Designing a minibinder against ZapA

A phenylalanine sits on a helix of the cell division protein ZapA, an aromatic ring among charged neighbours. Our target is this protein, from unclassified Betaproteobacteria, possibly as a single domain. Every structure and every change in binding here comes from computation, with nothing measured.

The target sequence: MGVRFKVVIGEQVYAIEVPEELLREAAEFHAKLDRDMDRGWQMGRQFVDRPDPLQRCQVVADKLLTSIIHDNQATAMLMAGYIAQRMPGAIGVDIDTSGEMQNTELLYA

The starting binder, 89 residues long: MSLKKLKRAKRFLKRIFRVILRFLIEKAEEGEFEDNDYFPPKDLSSETISSLYTDFMTSLASWFFDDDDDDFFSLFLDLLEEDEDEDDD

Folding the sequences together gives this model.
């Protein structure tokens, strides 16, 4: 059994289903994203030396946004899986579209 | 990055894509969608699947390879095209 993850982009709301098999197969990829971010990440105008878990989800949410805009469904599922797994209390994400990814917020029940 | 590492990365991402593709096919065959469901394309023709694969691999190539070297990105894309030619059985 996987998760259904809510993604809010402005007034649009999407529900992305992420199957458990994908979470298992993607675990090493998700770990690689963490290793890349361990070395620091340019979050918009701010370089962040070592993003914390929320900031990492904000980075991934920006890629999720791009994926949805370009109808890249496979990448969208993979990125939603990262956020759902790293922040298991969250039911979704409200993604910033203004270019300030640190405004992106996790959604809770 | 060596050609061997690039081929390993491609096989790794291809495995992930196959899992995703199986799920998308199952959802399309079920035909049961809720409001706001982020749906797979209803037409999963070989052309649509090829496009999904190419878009997936392209979107992840720069993230998976964390340098500014366009040569590695270009080589990765060439390897994707080779696979399509070789997998015509």
């Amino acid at each position: 059994m996987g998760v259904r993850f809510k993604v809010v982009i402005g007034e649009q709301v999407y529900a992305i289903e992420v199957p458990e098999e994908l979470l298992r197969e993607a675990a090493e990829f998700h770990a690689k994203l963490d290793r890349d971010m361990d070395r620091g990440w340019q979050m918009g105008r701010q370089f962040v030396d070592r993003p914390d878990p929320l900031q990492r989800c904000q980075v991934v949410a920006d890629k999720l946004l791009t994926s949805i805009i370009h109808d890249n469904q496979a990448t969208a599922m993979l990125m939603a899986g990262y956020i759902a797994q790293r922040m298991p209390g969250a039911i979704g994400v409200d993604i910033d579209t203004s270019g300030e990814m640190q405004n992106t917020e996790l959604l809770y029940a | 990055m060596s050609l061997k590492k690039l081929k390993r990365a491609k096989r790794f991402l291809k495995r992930i894509f196959r899992v995703i593709l199986r799920f998308l096919i199952e959802k399309a065959e079920e035909g049961e969608f809720e409001d706001n469901d982020y749906f797979p394309p209803k037409d999963l023709s070989s052309e649509t699947i090829s496009s999904l694969y190419t878009d997936f691999m392209t979107s992840l190539a720069s993230w998976f390879f964390d340098d500014d070297d366009d040569d590695f990105f270009s080589l990765f894309l060439d390897l994707l095209e080779e696979d399509e030619d070789e997998d015509d059985d």

That ring is the target's Phe29, and the binder's first and second helices both reach it. Between those helices, a binder loop runs along a target strand at Ala15. We compare each variant with the incumbent, the best design so far.

1. V19A+F23E is predicted to bind more weakly than the start. Both mutations lie in the first helix. Alanine no longer reaches the target's Leu22, while glutamate stays against the target's Pro19 and Met77 but loses the ring's contact with Glu17. The binder's Lys27 also loses its salt bridge to Glu17. Reduced hydrophobic coverage is a plausible cause.

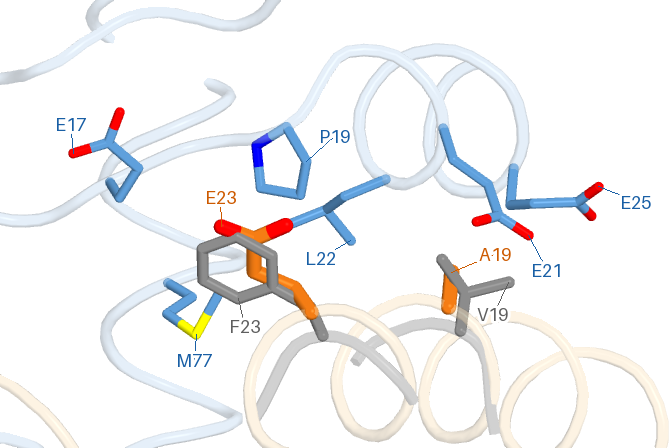
V19A+F23E near the target's Pro19, Leu22 and Met77, with old side chains gray, new ones orange and target residues blue. Each close-up shows one of several predicted models, with close polar atoms joined by dashes; a bond that most other predictions lack is treated as absent in the text.

2. F64Y+E81G scores level with the incumbent. At the end of the second helix, tyrosine keeps phenylalanine's contacts with the target's Phe29 and Lys32, as suits a similar ring. Position 81, in the third helix, has no lasting contact either way. The binder's Trp63 picks up the target's Met79, but we keep the start.

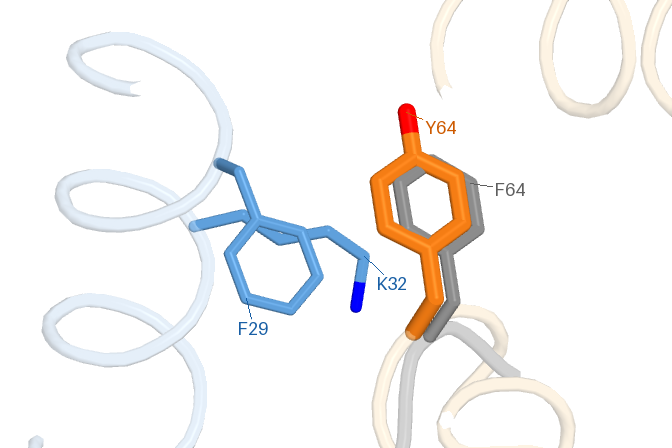
F64Y beside the target's Phe29 and Lys32.

3. Y38F+P40K leaves predicted binding essentially unchanged. In the loop, Phe38 keeps tyrosine's place against the target's Tyr14, Ile16, Ile68, Gln73 and Ala76, adding Asp71 and Asn72. Its backbone still hydrogen bonds to Ala15, and the hydroxyl appears dispensable. Lys40, like the proline before it, only grazes the target's Gln73.

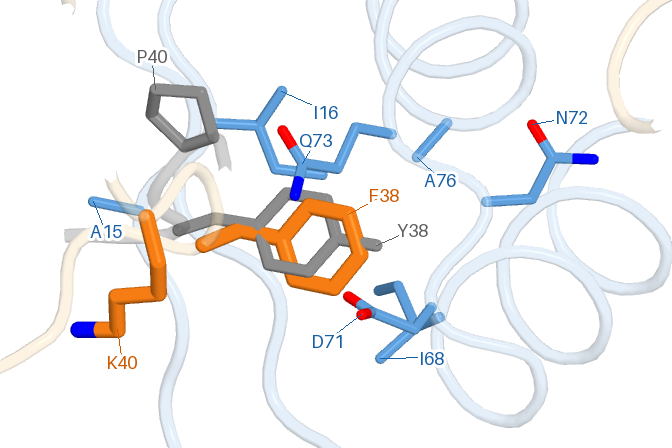
Y38F+P40K with the target's Ala15, Ile16, Ile68 and Gln73.

4. D55Q+F64K, both in the second helix, also scores about even. Gln55 keeps the backbone hydrogen bond with the target's Asn72 and now rests against that residue. Lys64 leaves the target's Phe29 and Lys32 for Trp41. Unless the mutations offset each other, position 64 does not seem to need a ring.

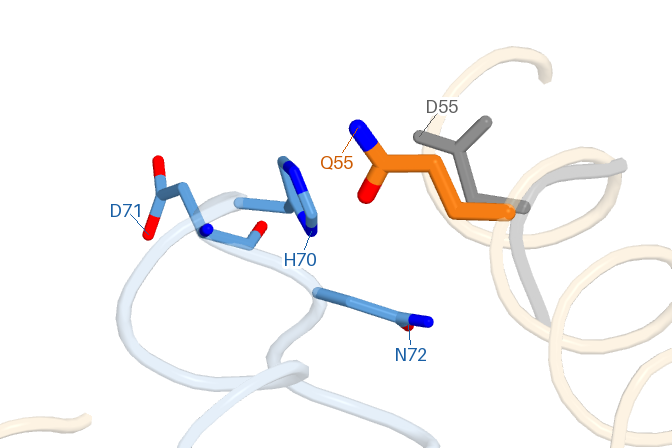
D55Q near the target's His70, Asp71 and Asn72.

5. F17R+V19K scores far below the incumbent. In the first helix, Phe17 had touched the target's Ala74, and Val19 had met Glu21, Leu22 and Glu25. The variant cannot be placed reliably on the target, so we have no new contacts to read. Long cationic side chains may disrupt this helix's hydrophobic face, despite the glutamates nearby.

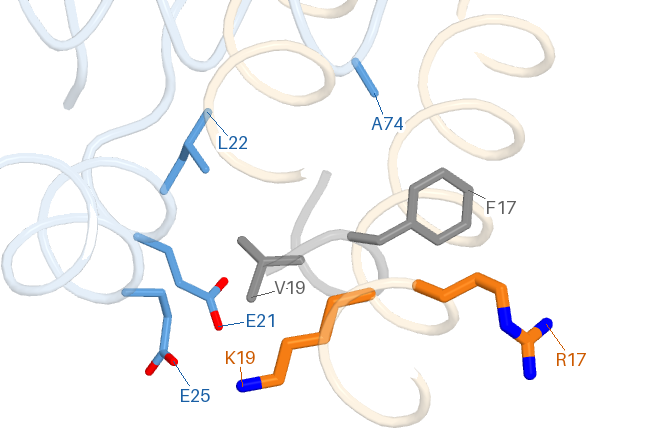
F17R+V19K laid onto the earlier design's pose, with the target's Glu21, Leu22, Glu25 and Ala74.

6. L13R+F56I is predicted to destabilize the complex. In the first helix, Leu13 touched the target's Phe29, whereas arginine finds no steady partner. In the second, Phe56 spanned the target's Ala74, Thr75 and Leu78, but isoleucine reaches only Ala74. Either loss of nonpolar contact could explain the result.

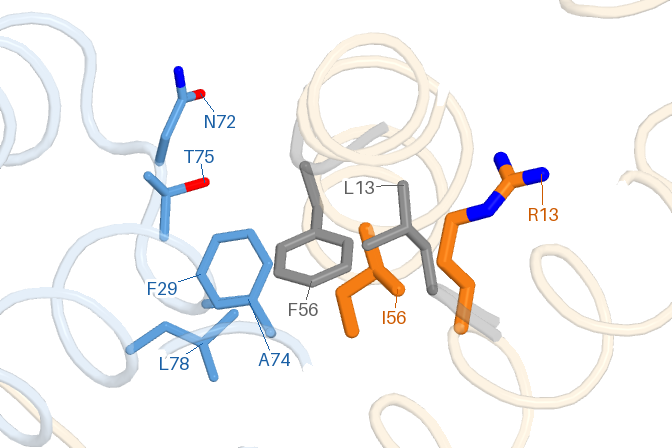
L13R+F56I with the target's Phe29, Ala74, Thr75 and Leu78.

7. With L13M+V19F, predicted binding is weaker. Methionine preserves the contact with the target's Phe29, while the bulkier Phe19 trades the target's Glu25 for Pro19. Over in the second helix, Ser59 loses hydrogen bonds to the target's Asn72 and Thr75 and gains one to Lys63. The larger ring may shift how the binder sits, though methionine could contribute.

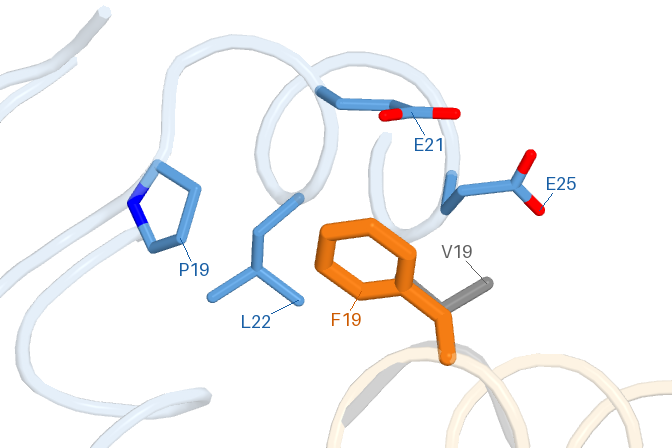
V19F among the target's Pro19, Glu21, Leu22 and Glu25.

8. P40K+F64Y is predicted to stabilize the complex and becomes the incumbent. Lys40 makes no persistent contact, and Tyr64 retains the old ring's contacts with the target's Phe29 and Lys32. Elsewhere, the binder's Ile16 gains the target's Phe29 and its Trp63 gains Met79, while its Asn36 leaves Val13. Better packing by these neighbours may help, but each mutation appeared earlier in a neutral pair, so neither earns the credit alone.

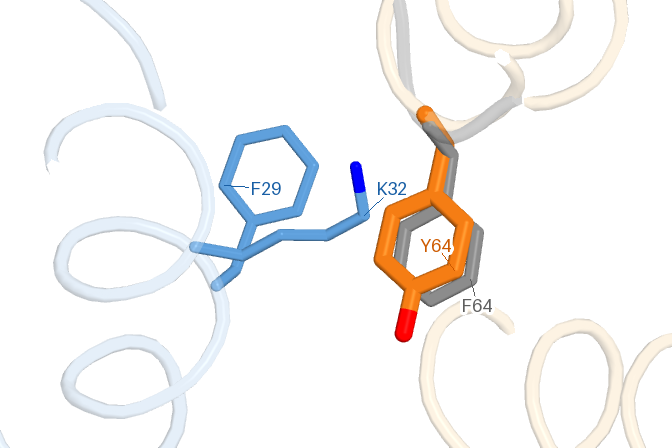
F64Y with the target's Phe29 and Lys32.

9. F23E+W63Y scores below this new incumbent. Glu23 puts a negative charge close to the target's Glu17. In the second helix, Trp63 had reached the target's Leu33, Trp41 and Val60. The smaller tyrosine gives these up, keeps Lys63 and Met79, and turns to Phe29 and Lys32. Both charge repulsion and a less well filled hydrophobic patch are plausible costs.

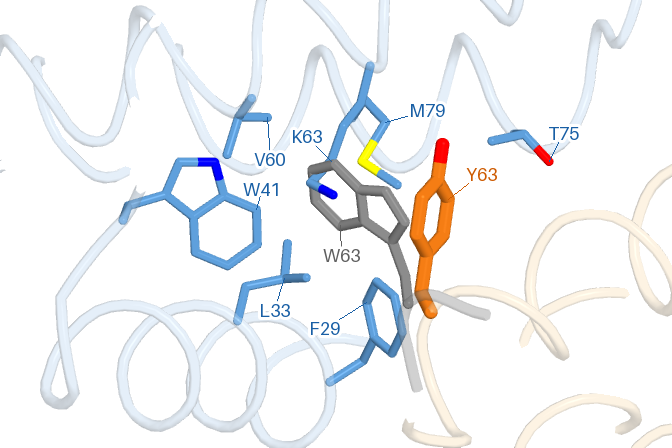
W63Y with the target's Phe29, Leu33, Trp41, Val60, Lys63 and Met79.

10. D37N+L60K is predicted to bind far more weakly. In the loop, neutral asparagine loses aspartate's salt bridge to the target's Arg4 and merely brushes Ala15. In the second helix, lysine keeps leucine's neighbours, the target's Phe29 and Leu78, and adds Thr75. Placing a charge between such hydrophobic residues is probably costly, but we cannot separate that from the lost salt bridge.

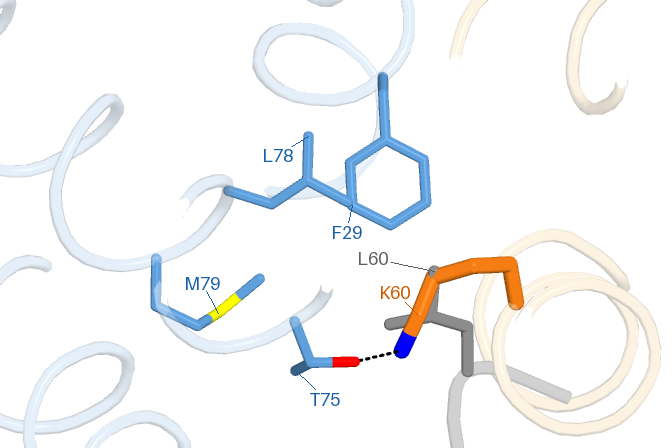
L60K among the target's Phe29, Thr75, Leu78 and Met79.

11. Y38F+L60V makes little difference to predicted binding, and the incumbent stays. Phe38 again preserves tyrosine's contacts. Val60 still touches the target's Phe29 but falls short of Leu78. Set beside the lysine variant, this suggests that position 60 accepts a smaller side chain more readily than a charged one.

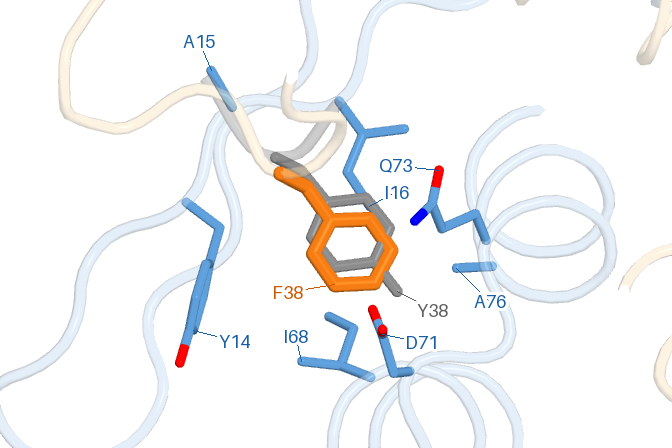
Y38F with the target's Tyr14, Ala15, Ile16, Ile68, Gln73 and Ala76.

12. F23L+Y38A is predicted to destabilize the complex. Leu23 retains only the target's Pro19, losing Glu17 and Met77. Ala38 keeps the backbone pairing with Ala15 and still touches the target's Tyr14 and Ile16, but cannot reach Ile68, Gln73 or Ala76. The rings probably matter because they span separate stretches of the target.

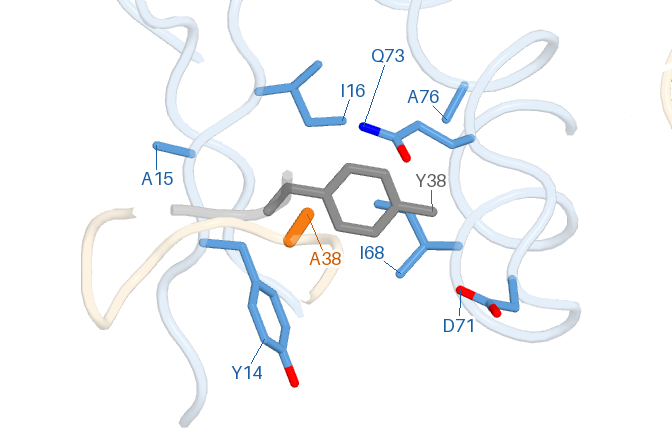
Y38A with the target's Tyr14, Ala15, Ile16, Ile68, Gln73 and Ala76.

13. F12Y+K42E scores above the incumbent and replaces it, with P40K+F64Y carried along. In the first helix, Tyr12 keeps the ring against the target's Glu28 and Phe29 and adds hydrogen bonding to the backbone at Glu25, Glu28 and Phe29. In the loop, Glu42 gives up lysine's salt bridge to the target's Asp71 and finds no regular partner. The new hydroxyl is an attractive explanation, although F12Y is never tested alone.

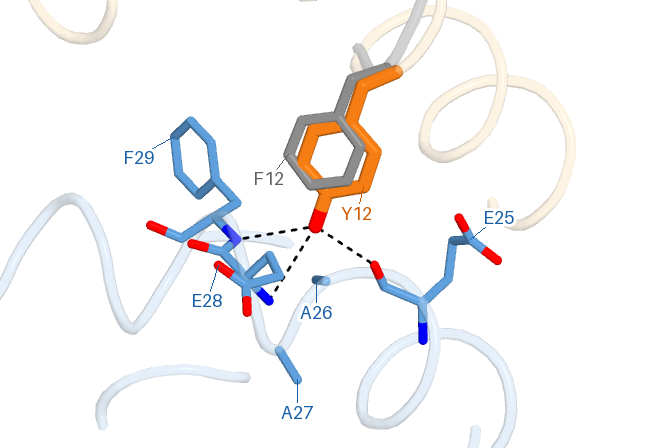
F12Y beside the target's helix from Glu25 to Phe29.

14. V19A+F23E, now made on this incumbent, is again predicted to bind more weakly. Ala19 touches only the target's Glu21, losing Leu22 and Glu25. Glu23 remains against the target's Pro19 and Met77, with its charge close to Glu17. The same outcome in a second background strengthens the case for hydrophobic bulk and against an acid here.

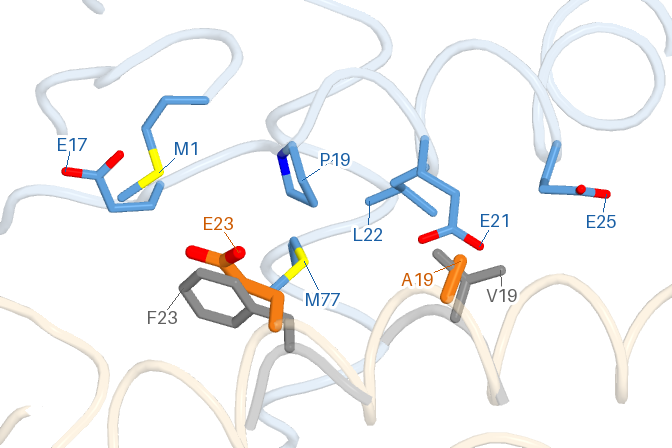
V19A+F23E with the target's Glu17, Pro19, Glu21, Leu22, Glu25 and Met77.

15. D37P+Y38F scores below the incumbent. Proline touches the target's Tyr14 but forfeits the salt bridge to Arg4. Phe38 keeps its side-chain contacts and adds the target's Met77, yet both it and the binder's Asn36 lose their backbone-to-backbone hydrogen bonds with Ala15. Since Y38F was tolerated earlier, proline is the likelier cause, perhaps by bending the loop out of its pairing.

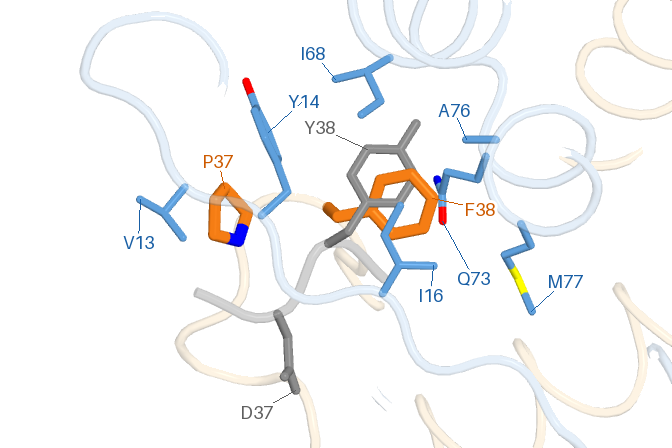
D37P+Y38F with the target's Val13, Tyr14, Ile16, Gln73 and Met77.

16. For L13E+F56L, the prediction is a less stable complex. Glu13 lets go of the target's Phe29, and Leu56 keeps Ala74 but loses Thr75 and Leu78. A new salt bridge from the binder's Arg8 to the target's Glu28 apparently does not compensate. As with L13R+F56I, a charge at 13 and a smaller residue at 56 arrive together, so their shares remain unknown.

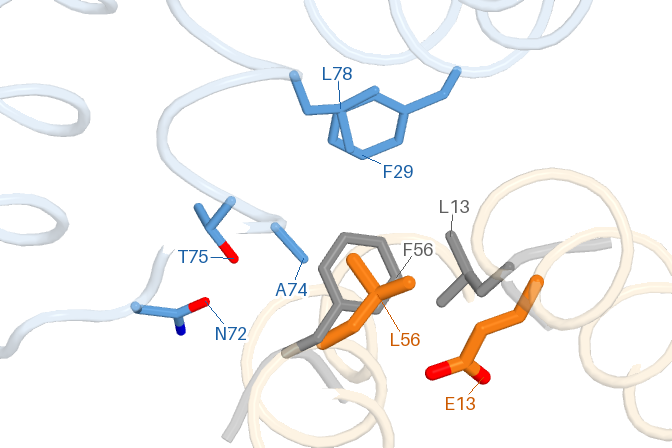
L13E+F56L with the target's Phe29, Ala74, Thr75 and Leu78.

The best design overall is variant 13, which carries F12Y+P40K+K42E+F64Y. It scores far above the start, and its interface is predicted with confidence.

Its sequence: MSLKKLKRAKRYLKRIFRVILRFLIEKAEEGEFEDNDYFKPEDLSSETISSLYTDFMTSLASWYFDDDDDDFFSLFLDLLEEDEDEDDD

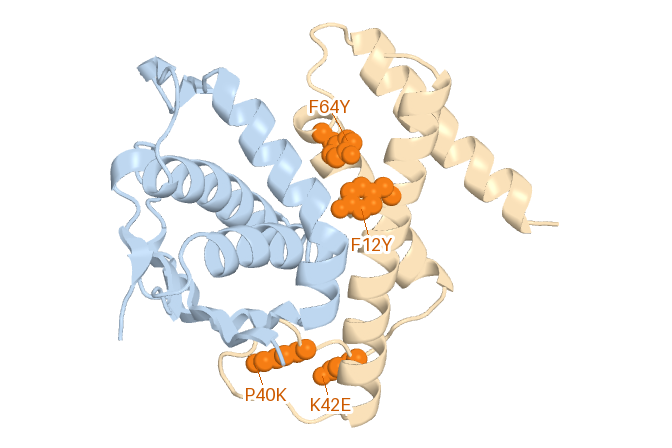
The final complex, with the target pale blue, the binder pale orange and side chains that differ from the start as orange spheres.

So what does this target want? With mutations always paired, we infer each position's role. The predictions favor surrounding the target's Phe29 with nonpolar side chains at binder positions 13, 16 and 60, plus a tyrosine at 12 that can hydrogen bond to the target's backbone. They favor keeping Phe17 at the target's Ala74 and a modest hydrophobe, valine, at 19. Large rings suit the broader patches: the binder's Phe23 over Pro19 and Met77, Phe56 over Ala74 to Leu78, and Trp63 against Leu33, Trp41 and Val60.

In the loop, the predictions favor tyrosine or phenylalanine at 38, backbone pairing with the target's Ala15, and aspartate at 37 facing Arg4. Positions 40, 55 and 64 look more forgiving. They disfavor charges at 13, 17, 19, 23 and 60, proline at 37, and shrinking the rings that span the target's surface.